The target is the DUF2019 domain-containing protein from Aurantimonas sp. CSK15Z-1.

Target sequence: MKVPSLTNLSVEEILAIYVDAGVKQHDAIMVDRIGTFNRLCDILIAVEAELKGRPGDQRTAFLTLFDHSNWQVKLNAARAAAAVAPDHARQMLQEIRASQLEPQAADAGMFIRAMEDGILTPT

Starting minibinder sequence: MAEIDYKKLVDYVLKMALQNRGFNVKGYLLVEEAAEKQDVEALEKIIEKYMGIPLEEFLEEVEKQ

In silico complex, binder last:
């Protein structure tokens, strides 16, 4: 999948791309299409980097996605917001872990554990 | 590849999964289990499935870390 150009897009437009990628990731993982899931990660990385690089670090915009109905979208957003909103991100990750919806719950637990153990320090 | 550094491999895969670089918790756990058993054939299948490359090529990236 090709990563679209982001520099001229509004935050709202960029978030829509991020949500679409997360929904597609959810669908892909449910049918074990790992290649598709992984290529969608390139879109997530590009979006996160773009918002991080904008004045004021605009990754706080990911908090608006914590109310989304799709658990993969929530997981992506919570991990992406961890550096700029650590308490909100941790709370969302705990909620995802408690949902027991797999694989998102296990991925949330892994992220929390990695932060607690010092393996991961979001920046 | 005379010897596989299984700990370094598992640590690298964990970091990839945490950074959305081609693994998730399921993929990480499969690698961790195969590494614990030193099951090279399982590792080859897992890495090819998740990364689309041979294990030997993936191990070269691990050694750069």
């Amino acid at each position: 999948m090709k990563v679209p150009s982001l520099t001229n897009l509004s935050v709202e437009e960029i978030l829509a791309i991020y949500v679409d990628a997360g929904v597609k990731q959810h669908d892909a993982i449910m049918v074990d299409r790992i290649g598709t899931f992984n290529r969608l990660c390139d879109i997530l990385i590009a979006v996160e980097a773009e918002l991080k690089g904008r004045p004021g670090d605009q990754r706080t915009a990911f908090l608006t996605l914590f109310d989304h109905s799709n658990w993969q979208v929530k997981l992506n957003a919570a991990r992406a917001a961890a550096a700029v909103a650590p308490d909100h991100a941790r709370q969302m990750l705990q909620e995802i872990r408690a949902s027991q919806l797999e694989p998102q719950a296990a991925d949330a637990g892994m992220f929390i554990r990695a932060m607690e153990d010092g393996i991961l320090t979001p920046t | 590849m005379a010897e596989i550094d299984y700990k370094k491999l598992v640590d690298y895969v964990l970091k990839m999964a945490l950074q959305n670089r081609g693994f998730n918790v399921k993929g990480y756990l499969l690698v961790e289990e195969a590494a614990e058993k030193q099951d090279v054939e399982a590792l080859e299948k897992i890495i090819e499935k998740y990364m689309g490359i041979p294990l030997e090529e993936f191990l070269e990236e691990v050694e750069k870390q």

All structures and binding outcomes here are computed predictions, and none comes from an experiment.

## Variant 1

What happens when the starting binder receives Arg21Asn, Tyr28Trp and Tyr50Glu? The modelled interaction gets weaker, and the parent sequence stays. In the parent, Arg21 rests against target Ile45, Tyr28 grazes target Met110, and Tyr50 meets target Ile34 while hydrogen-bonding to Asn38 through a backbone contact. The variant cannot be placed reliably, so its contacts are unknown. A charged glutamate may be a poor neighbor for the nonpolar Ile34.

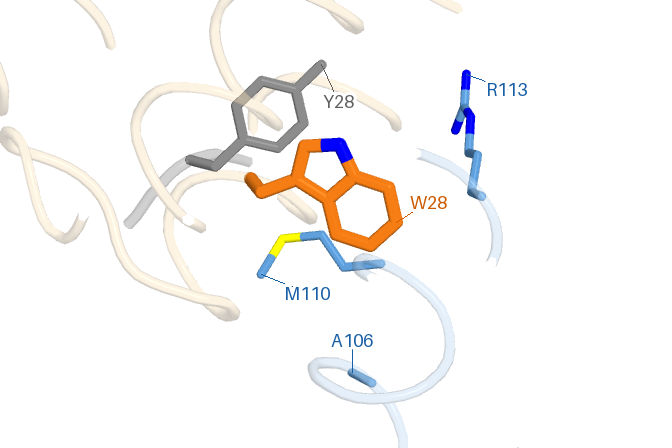
Tyr28Trp near target Ala106, Met110 and Arg113, with the old side chain gray, the new one orange and target residues blue. Only one of the repeated predictions is pictured each time, with dashes for its possible hydrogen bonds; the text counts only contacts that most of the models share.

## Variant 2

How does the binder fare with Asn20Gln and Arg21Gln in its first loop, plus Tyr50Ile in helix 3? The predicted effect is negative, so the edits are dropped. The parent's Asn20 touches target Cys41 and hydrogen-bonds to target Arg79, while Arg21 and Tyr50 each cover a target isoleucine. No dependable binding geometry emerges, and the loop edits cannot be separated from the loss of the aromatic ring.

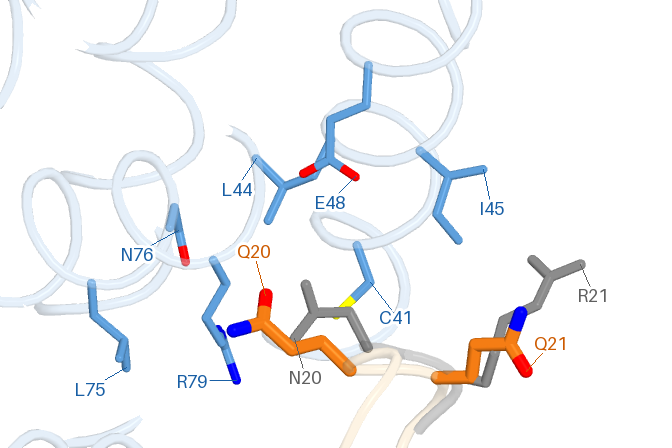
Asn20Gln and Arg21Gln, overlaid on the parent's pose, near target Cys41, Ile45, Glu48 and Arg79.

## Variant 3

What do Leu14Phe, Leu18Met and Tyr50His do together? The predicted effect is about neutral, and the parent is retained. Both leucines lie against target Met110, and Leu18 also reaches target Phe111, Ala114 and Leu120. The replacements keep these positions hydrophobic and leave a ring at position 50, which may explain the tolerance, although the variant's placement is uncertain.

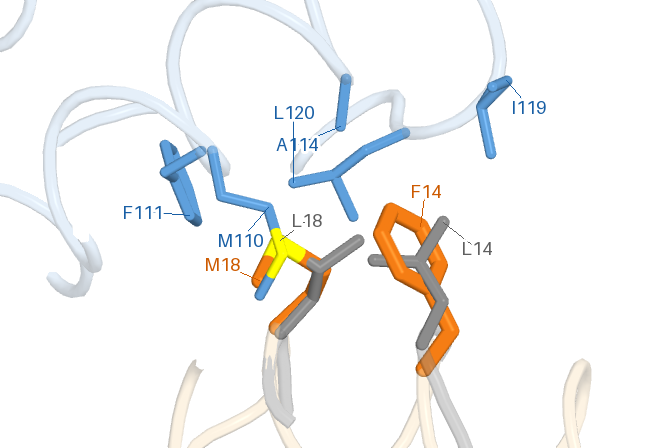
Leu14Phe and Leu18Met beside target Met110, Phe111, Ile119 and Leu120.

## Variant 4

Do Ala17Lys, Met51Gln and Glu60Lys change predicted binding? It stays much the same, and none is kept. Where alanine only skimmed the surface, Lys17 contacts target Met110 and forms a salt bridge with target Asp107, but also approaches the positively charged target Arg79. Binder Lys26 gains a salt bridge to target Asp32, while the hydrogen bonds of binder Asn20 and Val25 disappear. Gains and losses plausibly cancel. Positions 51 and 60 make no lasting contact.

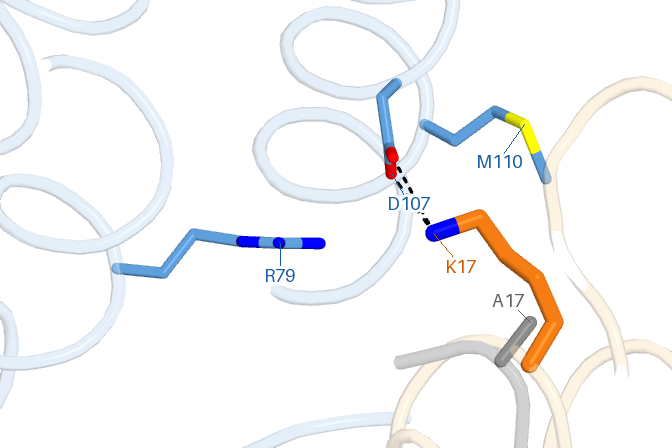
Ala17Lys among target Arg79, Asp107 and Met110.

## Variant 5

What follows from Leu18Arg, Asn20Gly and Lys26Leu? The set is predicted to destabilize the complex and is discarded. Its binding mode is unresolved, but arginine would bring charge to the nonpolar patch around target Phe111, and glycine has no side chain to replace Asn20 against target Cys41 and Arg79. Either could be costly. Lys26 has no consistent partner in this parent.

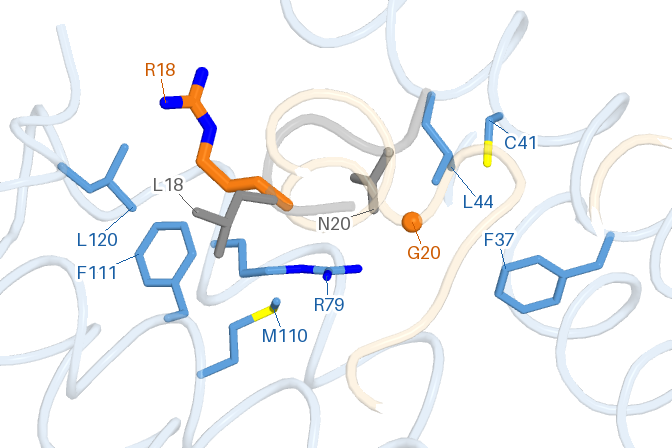
Leu18Arg and Asn20Gly near target Cys41, Arg79, Met110, Phe111 and Leu120.

## Variant 6

How do Gln19Phe, Asn24Lys and Lys49His compare with the parent? The variant is expected to be a weaker binder and is set aside. Gln19 and Asn24 only brush the target, whereas Lys49 forms a salt bridge with target Asp32. A shorter, mostly neutral histidine would probably give up that pairing, though the model is too uncertain to show it.

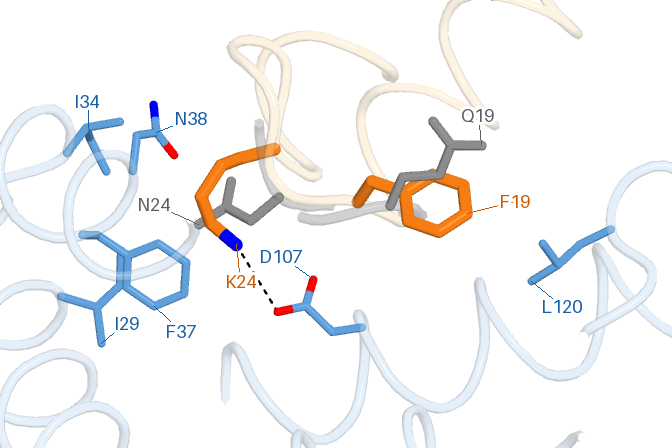
Asn24Lys and Gln19Phe with target Ile29, Phe37, Asp107 and Leu120.

## Variant 7

What is the effect of Leu18Gln, Arg21His and Asn24Leu? The modelled interaction weakens, so the parent stands. No trustworthy arrangement is found. Polar glutamine seems ill suited to the hydrophobic target surface that Leu18 covers, but the edits also alter Arg21 beside target Ile45 and Asn24 near target Ile29, so the cause remains open.

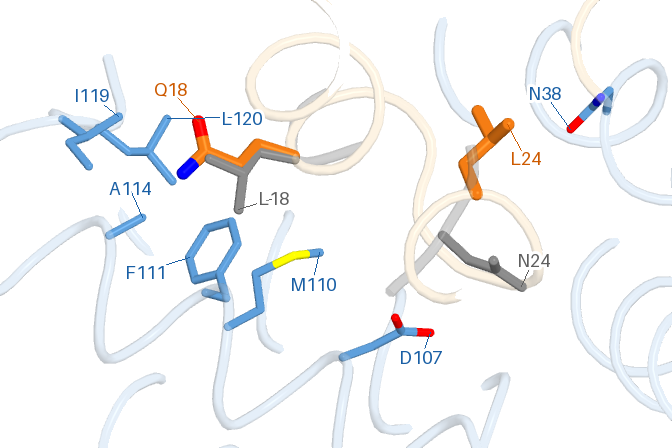
Leu18Gln and Asn24Leu, overlaid on the parent's pose, near target Asn38, Met110, Phe111 and Leu120.

## Variant 8

What does Ala17His, in helix 1, do alone? It is predicted to stabilize the complex greatly, and this variant becomes the parent sequence. Alanine hardly reached the target, but His17 hydrogen-bonds to target Asp107 and makes a backbone hydrogen bond with target Arg79. Binder Leu18 gains a similar bond to Arg79 while leaving target Met110 and Ala114, and binder Asn20 and Asn24 settle against target Ile45 and Ile29, respectively. Histidine probably suits this spot because it can bond to the aspartate without bringing lysine's full charge near the arginine.

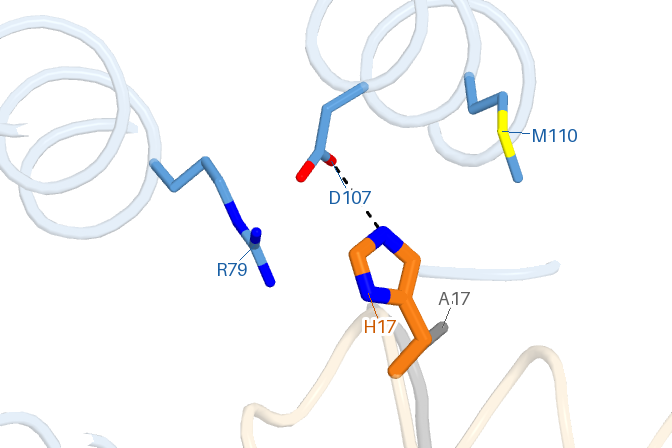
Ala17His beside target Arg79, Asp107 and Met110.

## Variant 9

How does the new parent respond to Leu14Phe, Gly22Ala and Leu29Gln? The predicted effect is negative, and the edits are not adopted. Phe14 makes fuller contact with target Met110, Gln29 loses leucine's light touch there, and Ala22 skims target Asn38 and Cys41. The binder shifts, and His17 loses its hydrogen bonds to target Asp107 and Arg79. That loss may outweigh a new salt bridge between binder Arg21 and target Glu48.

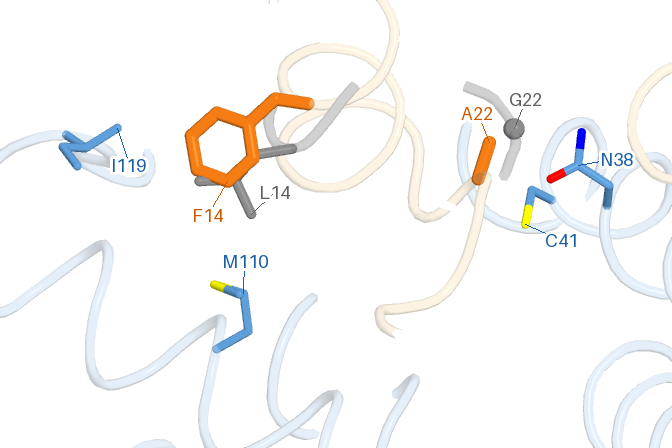
Leu14Phe and Gly22Ala with target Asn38, Cys41, Met110 and Ile119.

## Variant 10

What comes of Lys26Asp in helix 2? The modelled interaction gets much weaker, and lysine stays. In this parent, Lys26 lies along target Ile29 and Pro103, hydrogen-bonds to the Ile29 backbone and forms a salt bridge with target Asp32. The variant has no reliable placement. Aspartate offers little nonpolar surface and would probably be repelled by Asp32.

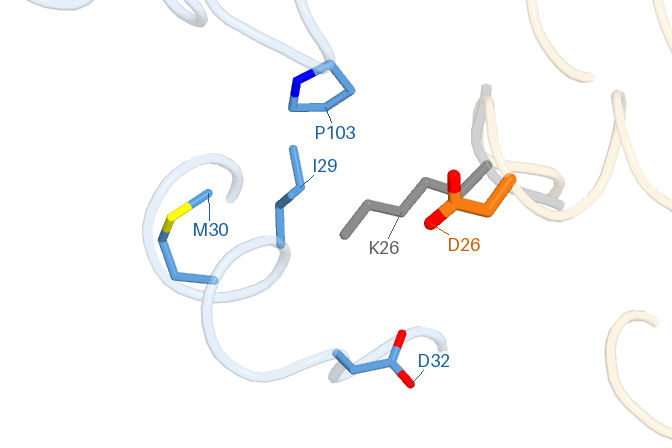
Lys26Asp near target Ile29, Met30, Asp32 and Pro103.

## Variant 11

Does Met51Leu, in helix 3, matter? It is predicted to destabilize the complex, so methionine remains. Neither side chain consistently touches the target. Elsewhere, binder Val25 leaves target Ala106, while binder His17 and Gln19 gain contact with target Asp107 and Leu120, respectively. These changes do not clearly explain the result.

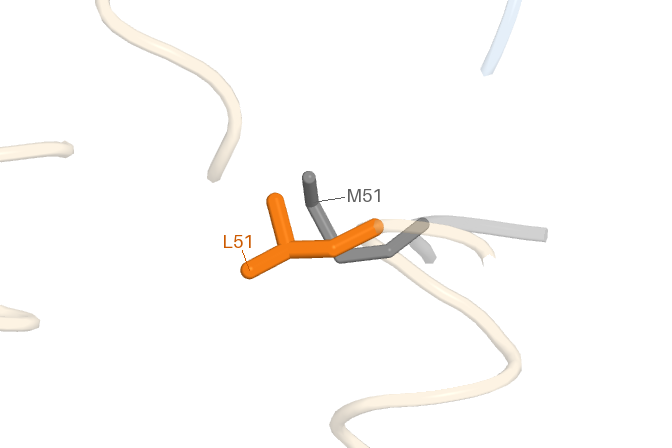
Met51Leu, with no target residue close enough to be drawn.

## Variant 12

What does Gln19Lys, in helix 1, do? The variant is expected to be a far weaker binder and is rejected. Gln19 sits at the fringe of target Ile45 and Arg79. Added positive charge near that arginine may be unfavorable, but without a credible model of the complex this is only an inference.

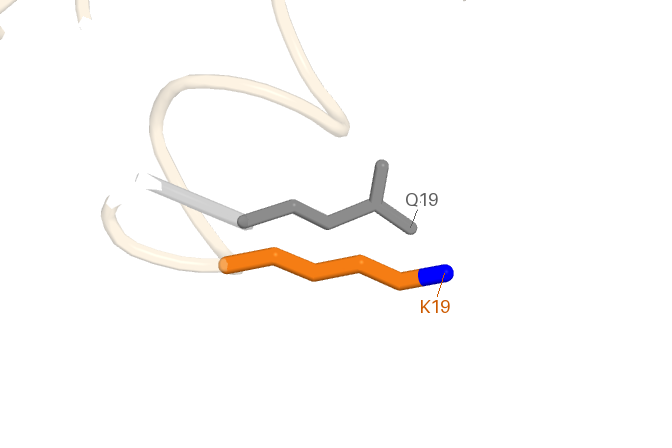
Gln19Lys, with no target residue near enough to appear.

## Variant 13

What happens with Gln19Glu, Tyr28Met and Val31Leu? The modelled interaction gets stronger, and all three enter the parent sequence. Glu19 now leans on target Leu120, Met28 keeps tyrosine's contact with target Met110, and position 31 stays off the interface. Binder Asp11 reaches target Ile119, and binder Leu14 and Leu18 close on Met110, although the backbone hydrogen bonds to target Arg79 are lost. Better coverage of the hydrophobic patch may be responsible, but no single edit can take the credit.

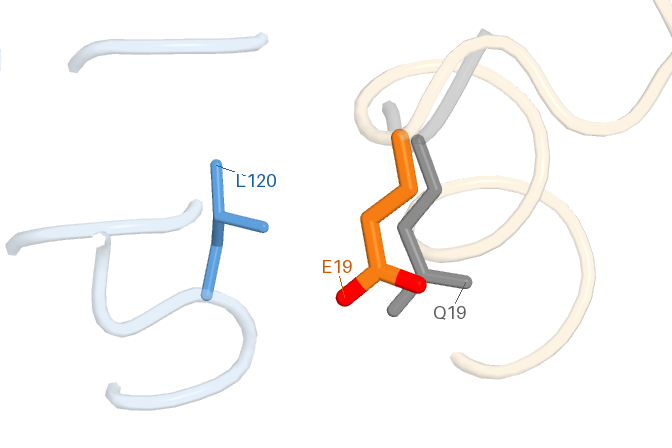
Gln19Glu beside target Leu120.

## Variant 14

How do Leu14Trp, Lys26Leu and Lys49Arg fare? The predicted effect is strongly negative, leaving the parent unchanged. In the parent, Leu14 meets target Met110, Lys26 holds target Ile29, and Lys49 contacts target Asp32 and Ile34. The variant's position is unresolved. Tryptophan may be too bulky, or arginine may fit poorly despite keeping the charge, but the edits' effects cannot be separated.

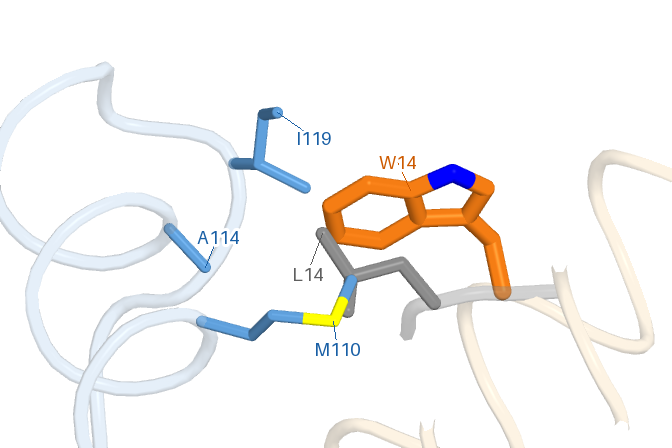
Leu14Trp near target Met110, Ala114 and Ile119.

## Variant 15

What results from Glu19Asn, Asn24Gln and Glu32Asp? They are predicted to destabilize the complex substantially and are not kept. Gln24 preserves the contacts with target Ile29 and Phe37. However, Asn19 only grazes target Leu120, and the binder's new Asp32 loses the salt bridge that glutamate made with target Arg113. The shorter side chains probably lack the reach, and restored backbone bonds to target Arg79 do not appear to compensate.

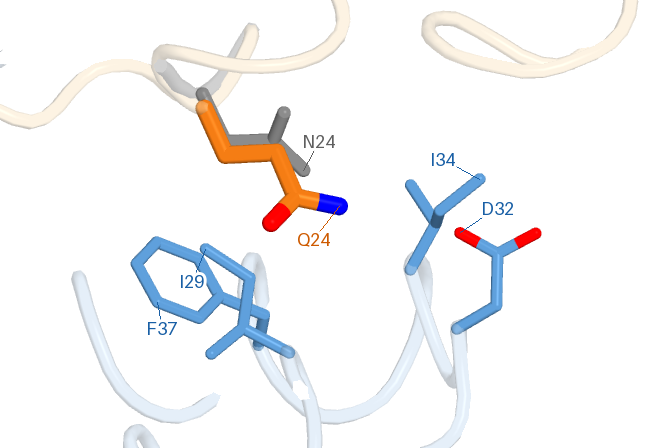
Asn24Gln with target Ile29, Asp32, Ile34 and Phe37.

## Variant 16

What is the combined effect of Asn20Ser, Phe23Tyr and Lys26Glu? The modelled interaction is far weaker, so the parent carries on. Tyr23 gains broad contact with target Ile29, Ile34, Phe37 and Pro103, but Ser20 scarcely reaches target Cys41 and Ile45, and Glu26 lets go of Ile29. Binder Asn24 and Glu19 also lose their contacts. As with Lys26Asp, a negative charge near target Asp32 is a plausible cause.

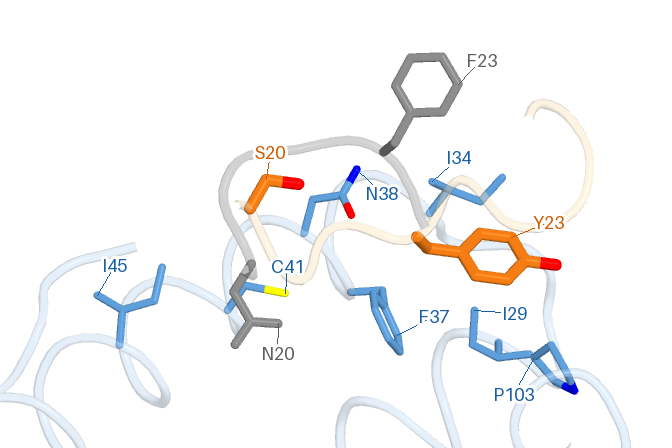
Asn20Ser and Phe23Tyr among target Ile29, Ile34, Phe37, Cys41 and Ile45.

## Variant 17

What does Lys26Leu do by itself? The predicted effect is essentially neutral, and lysine is retained. Leucine gives up the hydrogen bond to the backbone of target Ile29 but lies against target Ile29, Asp32 and Pro103. Nonpolar contact apparently makes up for the bond, so positive charge seems dispensable here. This also suggests that the other edits drove the decline in variant 14.

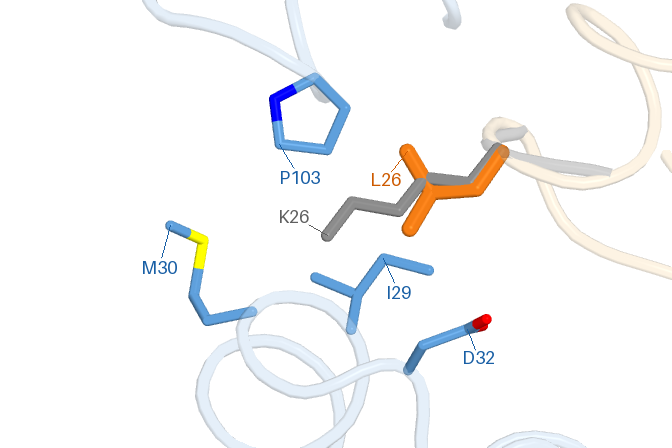
Lys26Leu near target Ile29, Met30, Asp32 and Pro103.

## Variant 18

How does the binder respond to Asp11Glu, Glu19Phe and Glu32Met? It is expected to be a much weaker binder, and the edits are abandoned. The parent's Asp11 and Glu19 touch target Ile119 and Leu120, respectively, and its Glu32 pairs with target Arg113. The variant cannot be positioned with confidence. Methionine cannot form that salt bridge, echoing variant 15, but both variants also replace Glu19.

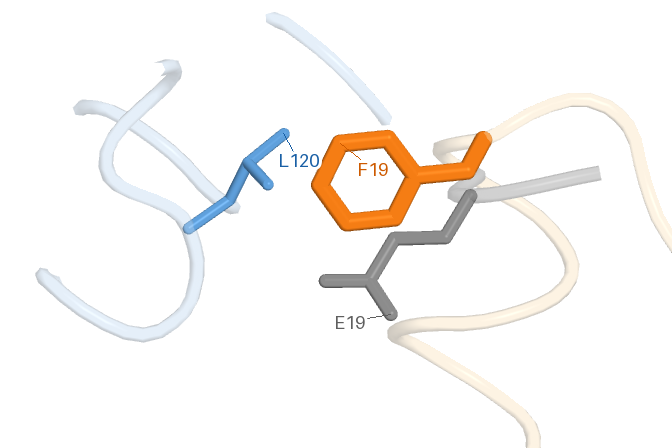
Glu19Phe beside target Leu120.

## Variant 19

What do Asn20Gln, Arg21Gln and Glu48Gln do to this parent? They are predicted to stabilize the complex, and all are carried forward. Gln20 keeps the contacts with target Cys41 and Ile45, adds target Leu44 and hydrogen-bonds to target Glu48. Gln21 brushes Ile45, the binder's own residue 48 stays clear of the target, and binder Leu18 slips off target Met110. Glutamine's extra reach at position 20 is a likely contributor. The same loop edits appeared in variant 2, so their value may depend on keeping Tyr50 or on the other differences between the sequences.

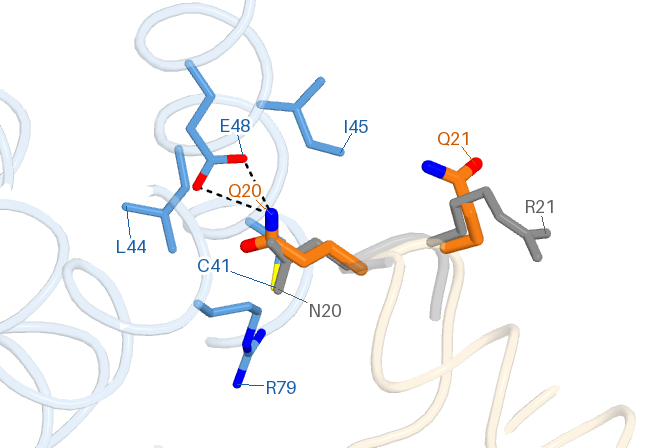
Asn20Gln and Arg21Gln with target Cys41, Leu44, Ile45, Glu48 and Arg79.

## What the predictions favor

Variant 19 is the best design overall. It is expected to be a far stronger binder than the starting design, and its interface is modelled with confidence.

Final sequence: MAEIDYKKLVDYVLKMHLEQQGFNVKGMLLLEEAAEKQDVEALEKIIQKYMGIPLEEFLEEVEKQ

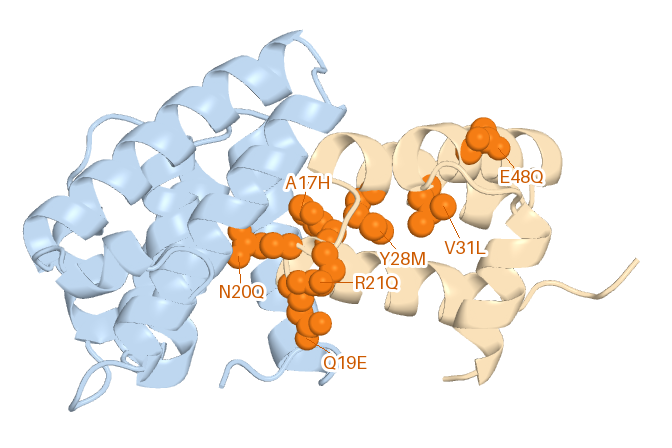
The whole final complex, with the target pale blue, the binder pale orange and side chains that differ from the start as orange spheres.

The predictions favor histidine at binder position 17, hydrogen-bonded to target Asp107, the only improvement traced to a single edit. Around it, they favor hydrophobic side chains: binder Leu14, Val25, Met28 and Leu29 cover target Met110, and Leu18 meets target Phe111 and Leu120.

With support only from combined edits, they favor glutamate at binder position 19 and glutamine at 20, which reaches across target Cys41, Leu44 and Ile45 to Glu48. Binder Asn24 and a lysine or leucine at 26 cover target Ile29. Binder Lys49 pairs with target Asp32, and it joins Tyr50 against target Ile34.

The clearest edits to avoid are aspartate at binder position 26 and lysine at 19, along with Met51Leu, whose cost is unexplained. More tentatively, the predictions disfavor glutamate at 26, polar or charged residues at 18, very small residues at 20, and replacing binder Glu32.